# Questions for a Mixed Surface: Swaps in a Small Binder Against an IS200-like Transposase Domain

How does a small protein hold a surface that is greasy in one place and polar in the next? The target is the Transposase IS200-like domain-containing protein from Pseudomonadota, a member of a family known for moving DNA. Its site combines helices, strands and loops: oily side chains sit among histidines, tyrosines and acids, and strand backbone is available for hydrogen bonds. A binder has to satisfy both characters at once.

Every effect on binding reported here comes from a computed interface score, not from an experiment, and the structures are modelled too.

Target sequence: MPRRPRVLLSEYPLHIVQRGINREPCFFAEEDYHCYLHWLEEAAQSCGCAIHAYVLMTNHVHLLLTPSESGTPARLMQSLGRRYVQYVNRF

Starting binder, 67 residues: MKLEYKKPSFEEVLDLLEQLLAAARRRGDKPFEEAVKEIIEELRRDKAENGDDERVIANPRPYAEQQ

Here is the predicted structure of the unmutated complex.
């Protein structure tokens, strides 16, 4: 346990970038942006993260958020990513 | 908190981020200031490489000091 990272901080702002695989778009239609934001809002509330800014581009996403003392930004991104990928891959 | 879908121009996105940057500077919040600077630099780089700002969607919320 002595090799734990020293920069794990709650309440520290995080700039997160998510990119599409193989230069593929992350968003294909206007509805996709609406769905992503809906799940981002739900995940942020559930995981205790305050969203300061978001920029959704065709090929990638920028998020600026701060986890509360009990916040779980990694869980947020995992939940959001899973929901959005299932949505995009559904029929 | 409520996230809204908007289609601002690239310049409007930058203007909103610059306002957020100014708020971070007034607060003296260096980690937040640096995070905002990174986003601005990456957006400028992406625009220069792609030359396409279609589908830039942003709704930054300036924090007026701290919540």
């Amino acid at each position: 346990m002595p090799r734990r990272p020293r920069v794990l901080l709650s309440e520290y702002p995080l700039h997160i970038v998510q990119r599409g695989i193989n230069r593929e778009p992350c968003f294909f239609a206007e509805e996709d942006y609406h769905c992503y934001l809906h799940w981002l809002e739900e995940a942020a509330q559930s995981c205790g993260c305050a969203i300061h800014a978001y920029v959704l581009m065709t090929n990638h996403v920028h998020l600026l958020l701060t986890p509360s003392e009990s916040g779980t930004p990694a869980r947020l991104m995992q939940s959001l990513g899973r929901r959005y990928v299932q949505y995009v891959n559904r029929f | 908190m409520k996230l809204e879908y908007k289609k601002p121009s690239f310049e409007e996105v930058l203007d909103l981020l610059e306002q957020l940057l100014a708020a971070a500077r007034r607060r003296g919040d260096k980690p937040f200031e640096e995070a905002v600077k990174e986003i601005i630099e990456e957006l400028r780089r992406d625009k220069a490489e792609n030359g396409d700002d279609e589908r830039v969607i942003a709704n930054p919320r300036p924090y007026a000091e701290q919540q």

In the starting model, the binder's N-terminal loop lies near the target's Leu40, Glu41, Ile51 and Tyr54. Its second helix faces the target's Pro13, His15, Val55 and His62, and a short strand near its C-terminus runs by the target's Ala53. Each step below tests a swap against the incumbent, the best design so far.

## Step 1: glutamine in place of Met1, valine in place of Ile57

Q: Does the variant with glutamine in place of Met1, in the N-terminal loop, and valine in place of Ile57, in the strand, enhance binding of the binder to the target?

A: Yes, it is predicted to enhance binding, and it becomes the incumbent. Met1 only packed against the target's Ile51; Gln1 keeps that packing, and its side chain adds a hydrogen bond to Ile51's backbone. Ile57 had only glancing contacts, whereas Val57 packs on the target's Tyr33 and Leu56 and pairs with Leu56 backbone to backbone. A polar end and a slimmer strand residue may both suit the site, but the swaps came together, so neither earns the credit alone.

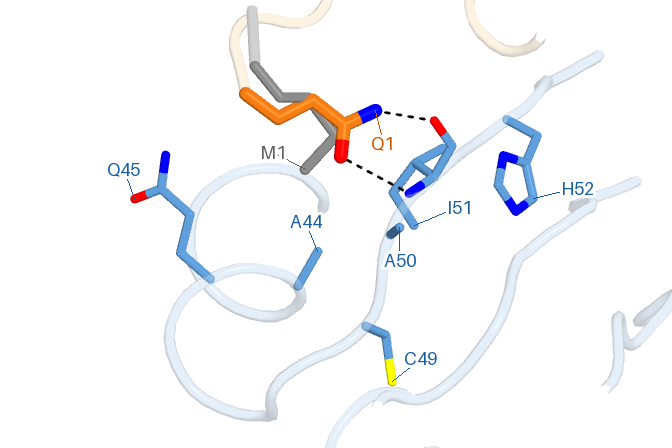
Close-up of glutamine (orange) in place of the binder's Met1 (gray), near the target's Ile51 and His52 (blue). Only one of the repeated predictions is pictured each time, with dashes for its possible hydrogen bonds; a bond that most other predictions lack is treated as absent in the text.

## Step 2: threonine in place of Tyr5

Q: Does threonine in place of Tyr5, in the N-terminal loop, make this binder stickier to the target?

A: No, it is predicted to be less sticky, and the incumbent stays. Tyr5 hydrogen-bonds to the target's Glu30 and packs on Glu30, Tyr33, His34 and Leu37. Thr5 holds none of these steadily, and Gln1 loses its contacts with Ile51 as well. Threonine is probably too small to replace the aromatic ring.

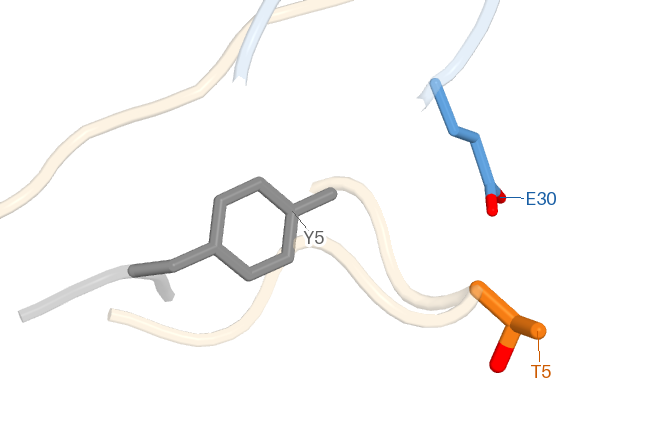
Close-up of threonine in place of the binder's Tyr5, with the old binder laid onto the new pose, near the target's Glu30.

## Step 3: alanine in place of Glu38

Q: Could you be kind and say whether, after alanine replaces Glu38 on the second helix, the binder attaches to the target better than before?

A: No, it is predicted to attach less well, so the incumbent stands. Glu38 hydrogen-bonds to the target's His15, and Ala38 merely grazes that histidine. The likely reason is the loss of a polar, acidic partner for His15.

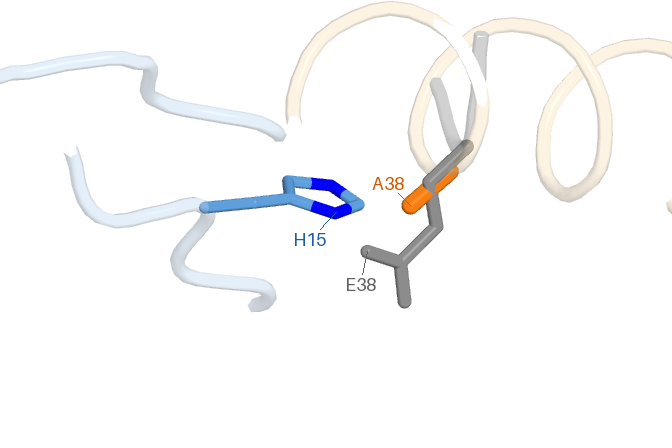
Close-up of alanine in place of the binder's Glu38, near the target's His15.

## Step 4: phenylalanine in place of Tyr5, proline in place of Arg55

Q: With respect to the target, does the variant with phenylalanine in place of Tyr5 and proline in place of Arg55, a loop residue just before the strand, bind more tightly than the incumbent?

A: No; binding is predicted to be weaker, and the incumbent is kept. Phe5 still packs on the target's Glu30, Tyr33 and His34, but lacks the hydroxyl and loses the hydrogen bond to Glu30. Arg55 packed on Tyr33 and bonded to Thr58 through its backbone; Pro55 packs on Met57 instead. Either loss could matter, and this pair cannot separate them.

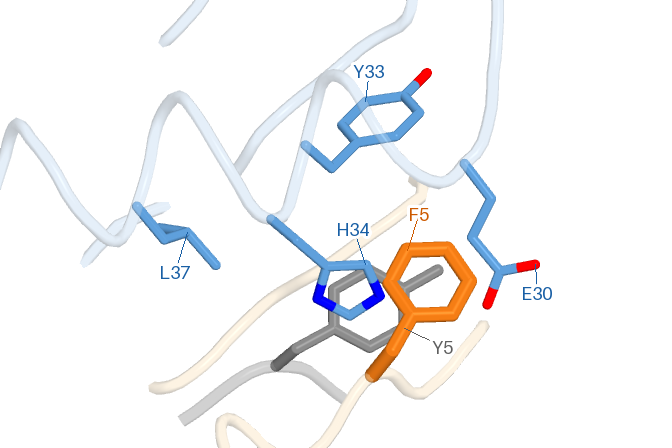
Close-up of phenylalanine in place of the binder's Tyr5, near the target's Glu30, Tyr33, His34 and Leu37.

## Step 5: leucine in place of Phe32

Q: Does the variant with leucine in place of Phe32, on the second helix, enhance binding of the binder to the target?

A: No, it is predicted to reduce binding, and the incumbent remains. Leu32 touches the same target residues as Phe32 did: Pro13, His52 and Leu64. The change nearby is that Glu38 loses its hydrogen bond to His15. The contact list explains little, though the missing aromatic ring may make the packing poorer.

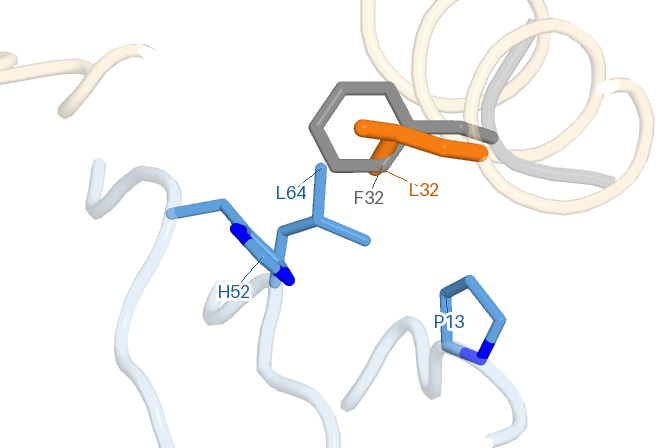
Close-up of leucine in place of the binder's Phe32, near the target's Pro13, His52 and Leu64.

## Step 6: methionine in place of Leu3

Q: Does methionine in place of Leu3, in the N-terminal loop, make this binder stickier to the target?

A: No, it is predicted to be far less sticky, and the incumbent holds. Leu3 packs on the target's Leu40, Glu41, Ile51 and Tyr54. Met3 keeps no steady contact, and neighboring Gln1 and Glu4 lose their hydrogen bonds. Both side chains are oily, so greasiness alone does not seem to be enough; leucine's compact shape may matter.

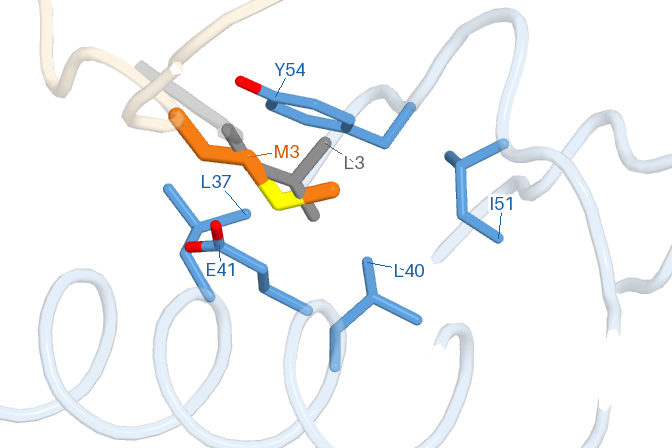
Close-up of methionine in place of the binder's Leu3, near the target's Leu37, Leu40, Glu41, Ile51 and Tyr54.

## Step 7: alanine in place of Pro31, leucine in place of Val57

Q: Could you be kind and say whether, with alanine in place of Pro31 on the second helix and leucine in place of Val57 in the strand, the binder attaches to the target better than before?

A: No, it is expected to attach less well, and the incumbent is unchanged. Ala31 still packs on the target's Tyr12 and Pro13. Leu57 moves its packing to Tyr54, giving up Tyr33, Leu56 and the backbone pairing with Leu56. The bulkier leucine may disturb the strand, but with two swaps made at once that stays a suspicion.

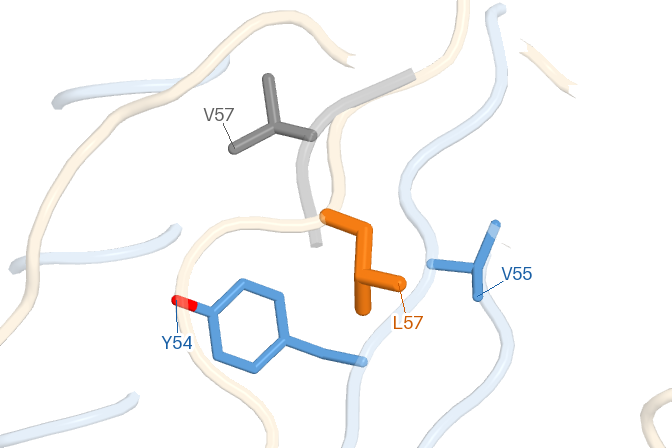
Close-up of leucine in place of the binder's Val57, with the old binder laid onto the new pose, near the target's Tyr54 and Val55.

## Step 8: glutamine in place of Leu43

Q: With respect to the target, does the variant with glutamine in place of Leu43, on the second helix, bind more tightly than the incumbent?

A: No; binding is predicted to be much weaker, and the incumbent stays. Leu43 packs on the target's Val55 and His62. With Gln43 the model settles on no trustworthy placement, so there are no new contacts to read. A plausible reason is that a polar amide is a poor match for oily Val55.

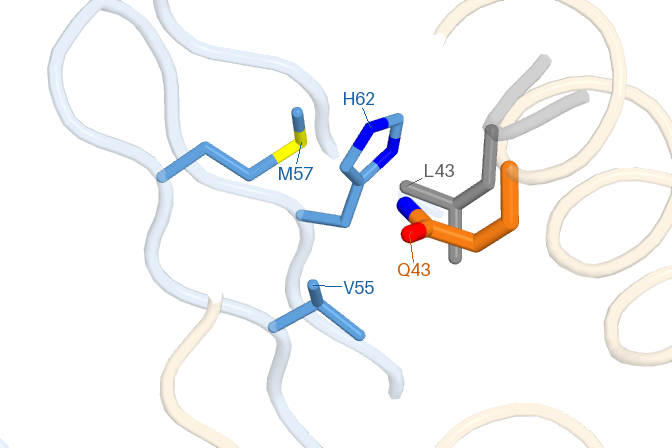
Close-up of glutamine in place of the binder's Leu43, near the target's Val55, Met57 and His62.

## Step 9: valine in place of Pro31, tyrosine in place of Phe32

Q: Does the variant with valine in place of Pro31 and tyrosine in place of Phe32, neighbors on the second helix, enhance binding of the binder to the target?

A: No, it is predicted to reduce binding greatly, so the incumbent is retained. Pro31 packs on the target's Tyr12 and Pro13, and Phe32 on Pro13, His52 and Leu64. Here again the modelled pose is too uncertain to interpret, and the contacts cannot say which swap is responsible.

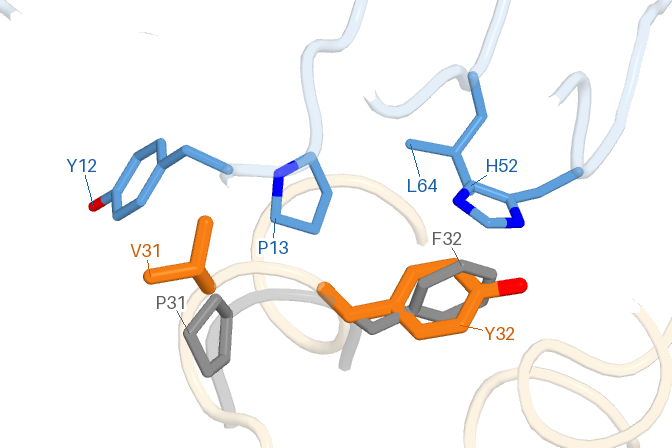
Close-up of valine in place of the binder's Pro31 and tyrosine in place of Phe32, near the target's Tyr12, Pro13, His52 and Leu64.

## Step 10: methionine in place of Ile39

Q: Does methionine in place of Ile39, on the second helix, make this binder stickier to the target?

A: Yes, it is predicted to be stickier, and it becomes the incumbent. Ile39 packed on the target's His15, His62 and Leu64. Met39 keeps both histidines and trades Leu64 for Ala53 and Val55. Glu38 loses its hydrogen bond to His15, while Asp46 gains one to His62. Methionine's longer, unbranched chain may reach the oily strand residues more easily.

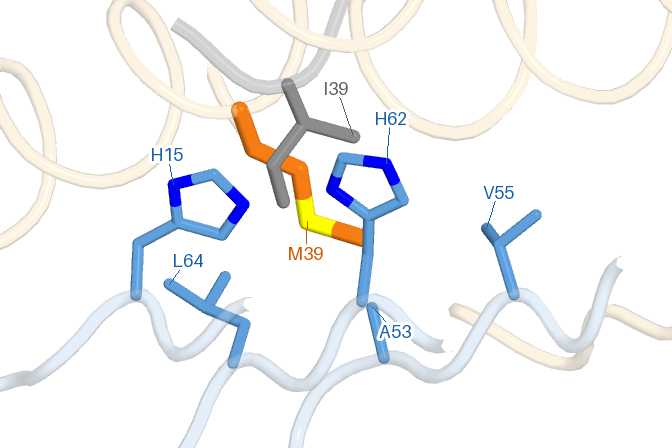
Close-up of methionine in place of the binder's Ile39, near the target's His15, Ala53, Val55, His62 and Leu64.

## Step 11: lysine in place of Glu4

Q: Could you be kind and say whether, after lysine replaces Glu4 in the N-terminal loop, the binder attaches to the target better than before?

A: No, it is predicted to attach less well, and the incumbent stays. The residue's own contact survives, because its backbone makes the hydrogen bond to the target's Tyr54. The losses are elsewhere: Gln1 lets go of Ile51, and Val57 of Tyr33. Reversing the charge may disturb the loop, but the contacts do not show how.

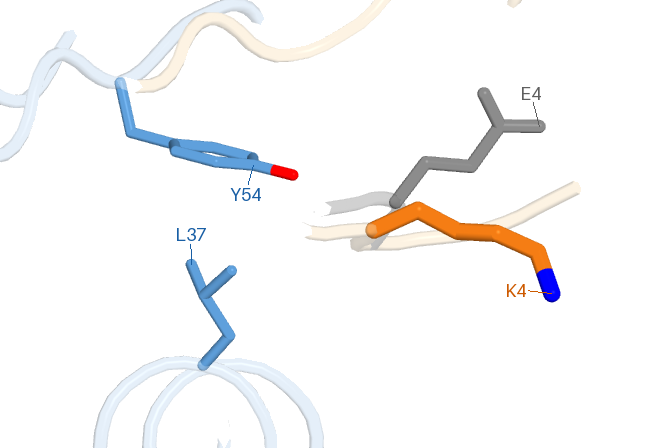
Close-up of lysine in place of the binder's Glu4, near the target's Leu37 and Tyr54.

## Step 12: tyrosine in place of Phe32

Q: With respect to the target, does the variant with tyrosine alone in place of Phe32 bind more tightly than the incumbent?

A: No, binding is predicted to be essentially unchanged, and the incumbent is kept. Tyr32 still packs on the target's Pro13 and His52 but not Leu64, and Val57 loses its contacts with Tyr33 and Leu56. Keeping an aromatic ring may be what preserves the result. This also casts suspicion on Val31 in step 9, though the incumbent then was a different one.

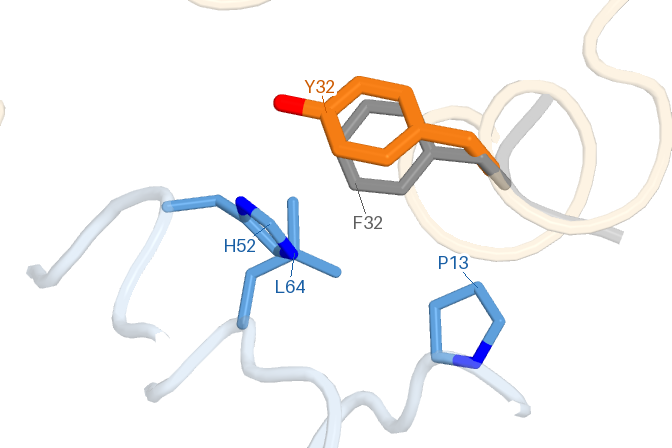
Close-up of tyrosine in place of the binder's Phe32, near the target's Pro13, His52 and Leu64.

## Step 13: phenylalanine in place of Tyr5, aspartate in place of Glu54

Q: Does the variant with phenylalanine in place of Tyr5 and aspartate in place of Glu54, in the loop before the strand, enhance binding of the binder to the target?

A: No, it is predicted to reduce binding, and the incumbent remains. Phe5 keeps all of Tyr5's packing but not the hydrogen bond to the target's Glu30. Glu54 had no steady contact, and Asp54 only brushes Met57. The missing hydroxyl is a reasonable suspect, as in step 4, but both times a second swap came with it.

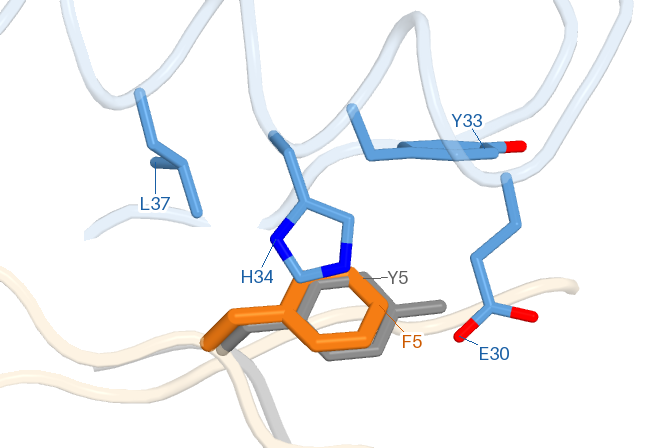
Close-up of phenylalanine in place of the binder's Tyr5, near the target's Glu30, Tyr33, His34 and Leu37.

## Step 14: phenylalanine in place of Val36 and of Leu43

Q: Does phenylalanine in place of both Val36 and Leu43, on the second helix, make this binder stickier to the target?

A: No, it is predicted to be far less sticky, and the incumbent holds. Phe36 gains packing on the target's Leu64, which Val36 hardly met. Phe43 keeps Val55 and Met57 but loses His62, and Met39 loses Val55. Two large rings may crowd this face, though the pair does not show which one costs more.

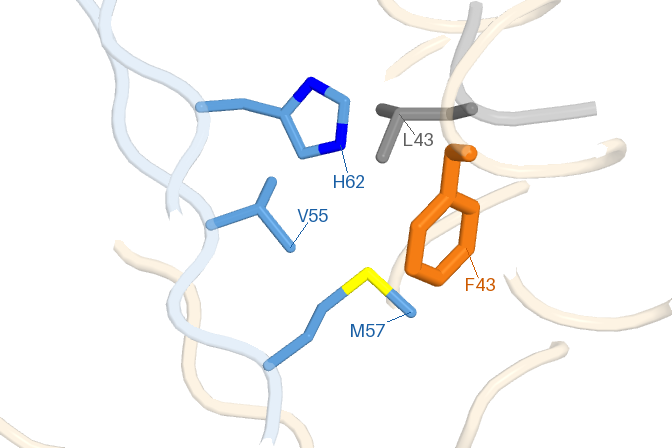
Close-up of phenylalanine in place of the binder's Leu43, near the target's Val55, Met57 and His62.

## Step 15: glutamate in place of Leu16

Q: Could you be kind and say whether, after glutamate replaces Leu16 on the first helix, the binder attaches to the target better than before?

A: No, it is predicted to attach about as before, and the incumbent stays. Neither Leu16 nor Glu16 has a steady contact with the target, which fits the flat result. Contacts around the binder's strand rearrange, with no clear net effect.

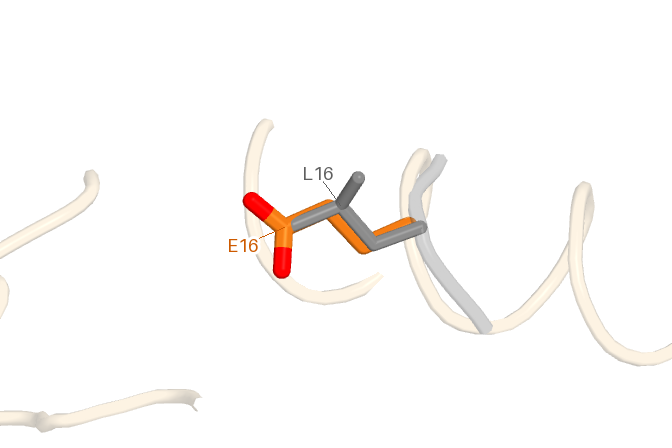
Close-up of glutamate in place of the binder's Leu16, with no target residue close enough to be drawn.

## Step 16: isoleucine in place of Phe32

Q: With respect to the target, does the variant with isoleucine in place of Phe32 bind more tightly than the incumbent?

A: No; binding is predicted to be weaker, so the incumbent stands. Ile32 packs on the target's Pro13 and His52 but drops Leu64. Tyr32 dropped it too at no clear cost, so that contact alone is a poor explanation. The lost aromatic ring is a better guess, and it fits leucine's result as well.

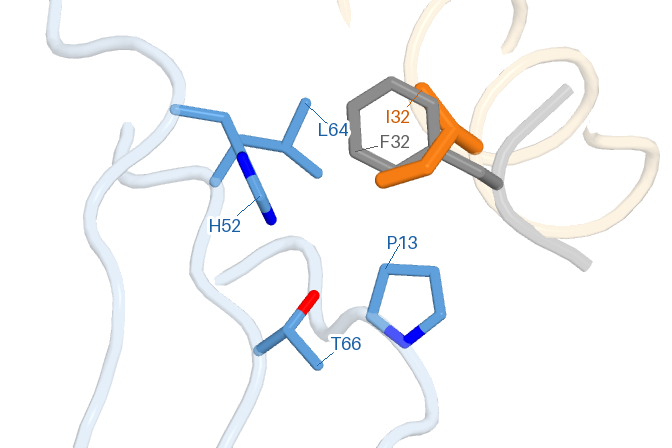
Close-up of isoleucine in place of the binder's Phe32, near the target's Pro13, His52, Leu64 and Thr66.

## Step 17: isoleucine in place of Leu3

Q: Does the variant with isoleucine in place of Leu3 enhance binding of the binder to the target?

A: No, it is predicted to reduce binding greatly, and the incumbent is unchanged. Ile3 loses steady contact with the target's Leu40, Glu41, Ile51 and Tyr54, and Gln1 releases Ile51. Isoleucine has the same atoms as leucine but branches elsewhere, so shape again looks like the issue.

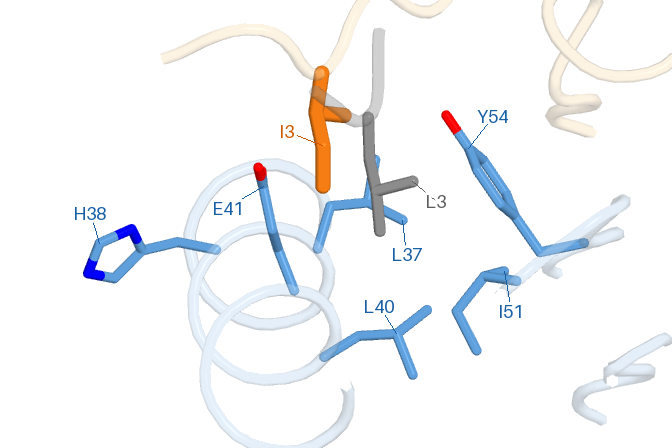
Close-up of isoleucine in place of the binder's Leu3, near the target's Leu37, His38, Leu40, Glu41, Ile51 and Tyr54.

## Step 18: alanine in place of Pro60

Q: Does alanine in place of Pro60, in the strand, make this binder stickier to the target?

A: Yes, it is predicted to be stickier, and it becomes the incumbent. Ala60 packs on the target's Ala53 just as Pro60 did. Arg55 gains a backbone hydrogen bond to Tyr33, while Asp46 loses one to His60 and Asn59 one to Tyr54. Alanine constrains the backbone less than proline, which may let the strand settle better.

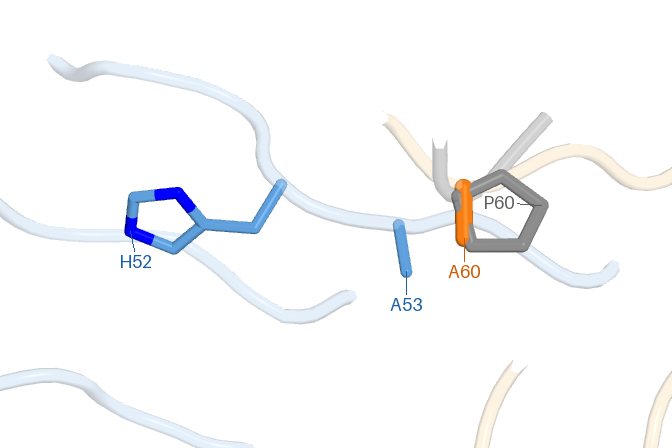
Close-up of alanine in place of the binder's Pro60, near the target's His52 and Ala53.

## The best design

The last incumbent is the overall best, predicted to bind far better than the start. It carries Gln1, Met39, Val57 and Ala60.

Final binder: QKLEYKKPSFEEVLDLLEQLLAAARRRGDKPFEEAVKEMIEELRRDKAENGDDERVVANARPYAEQQ

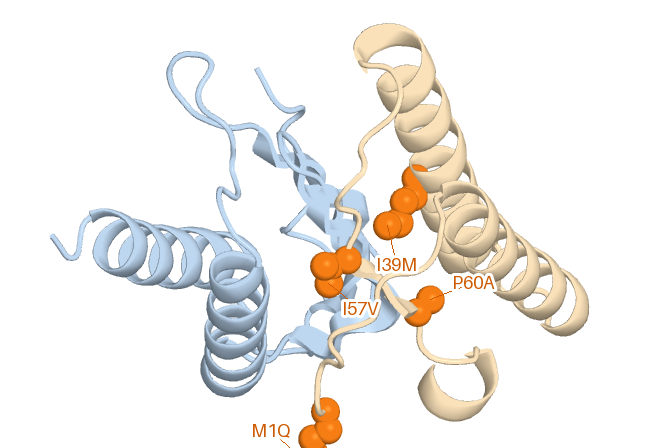
The whole final complex, with the target in pale blue, the binder in pale orange, and the side chains that differ from the start as orange spheres.

## What this target wants from a binder

Which positions carry the interface? The predictions favor leucine at binder position 3, against the target's Leu40, Glu41, Ile51 and Tyr54; even methionine and isoleucine cost a great deal. They favor leucine at 43 too, facing Val55 and His62. Glutamine alone fails badly there, while phenylalanine was tried only alongside a second swap.

Where does a ring help? Position 32 favors an aromatic: phenylalanine and tyrosine score alike, leucine and isoleucine worse. At position 5, tyrosine offers both a ring and a hydrogen bond to Glu30. Threonine does worse, and phenylalanine did so only in combinations.

What of the rest? Methionine suits position 39, between histidines and Val55. Glutamate is favored over alanine at 38, near His15, and over lysine at 4, for less obvious reasons. In the strand, alanine is favored over proline at 60. Valine at 57 looks suitable, but was only tested with partners, as was Gln1, which has no listed contact in the final model. Proline at 31 is likewise only tentatively preferred. Position 16, away from the target, tolerates a charge.

What should be avoided? The predictions speak against polar groups facing Val55, reshaped side chains at position 3, and the loss of the ring at 32. They also suggest caution about adding bulk along the second helix.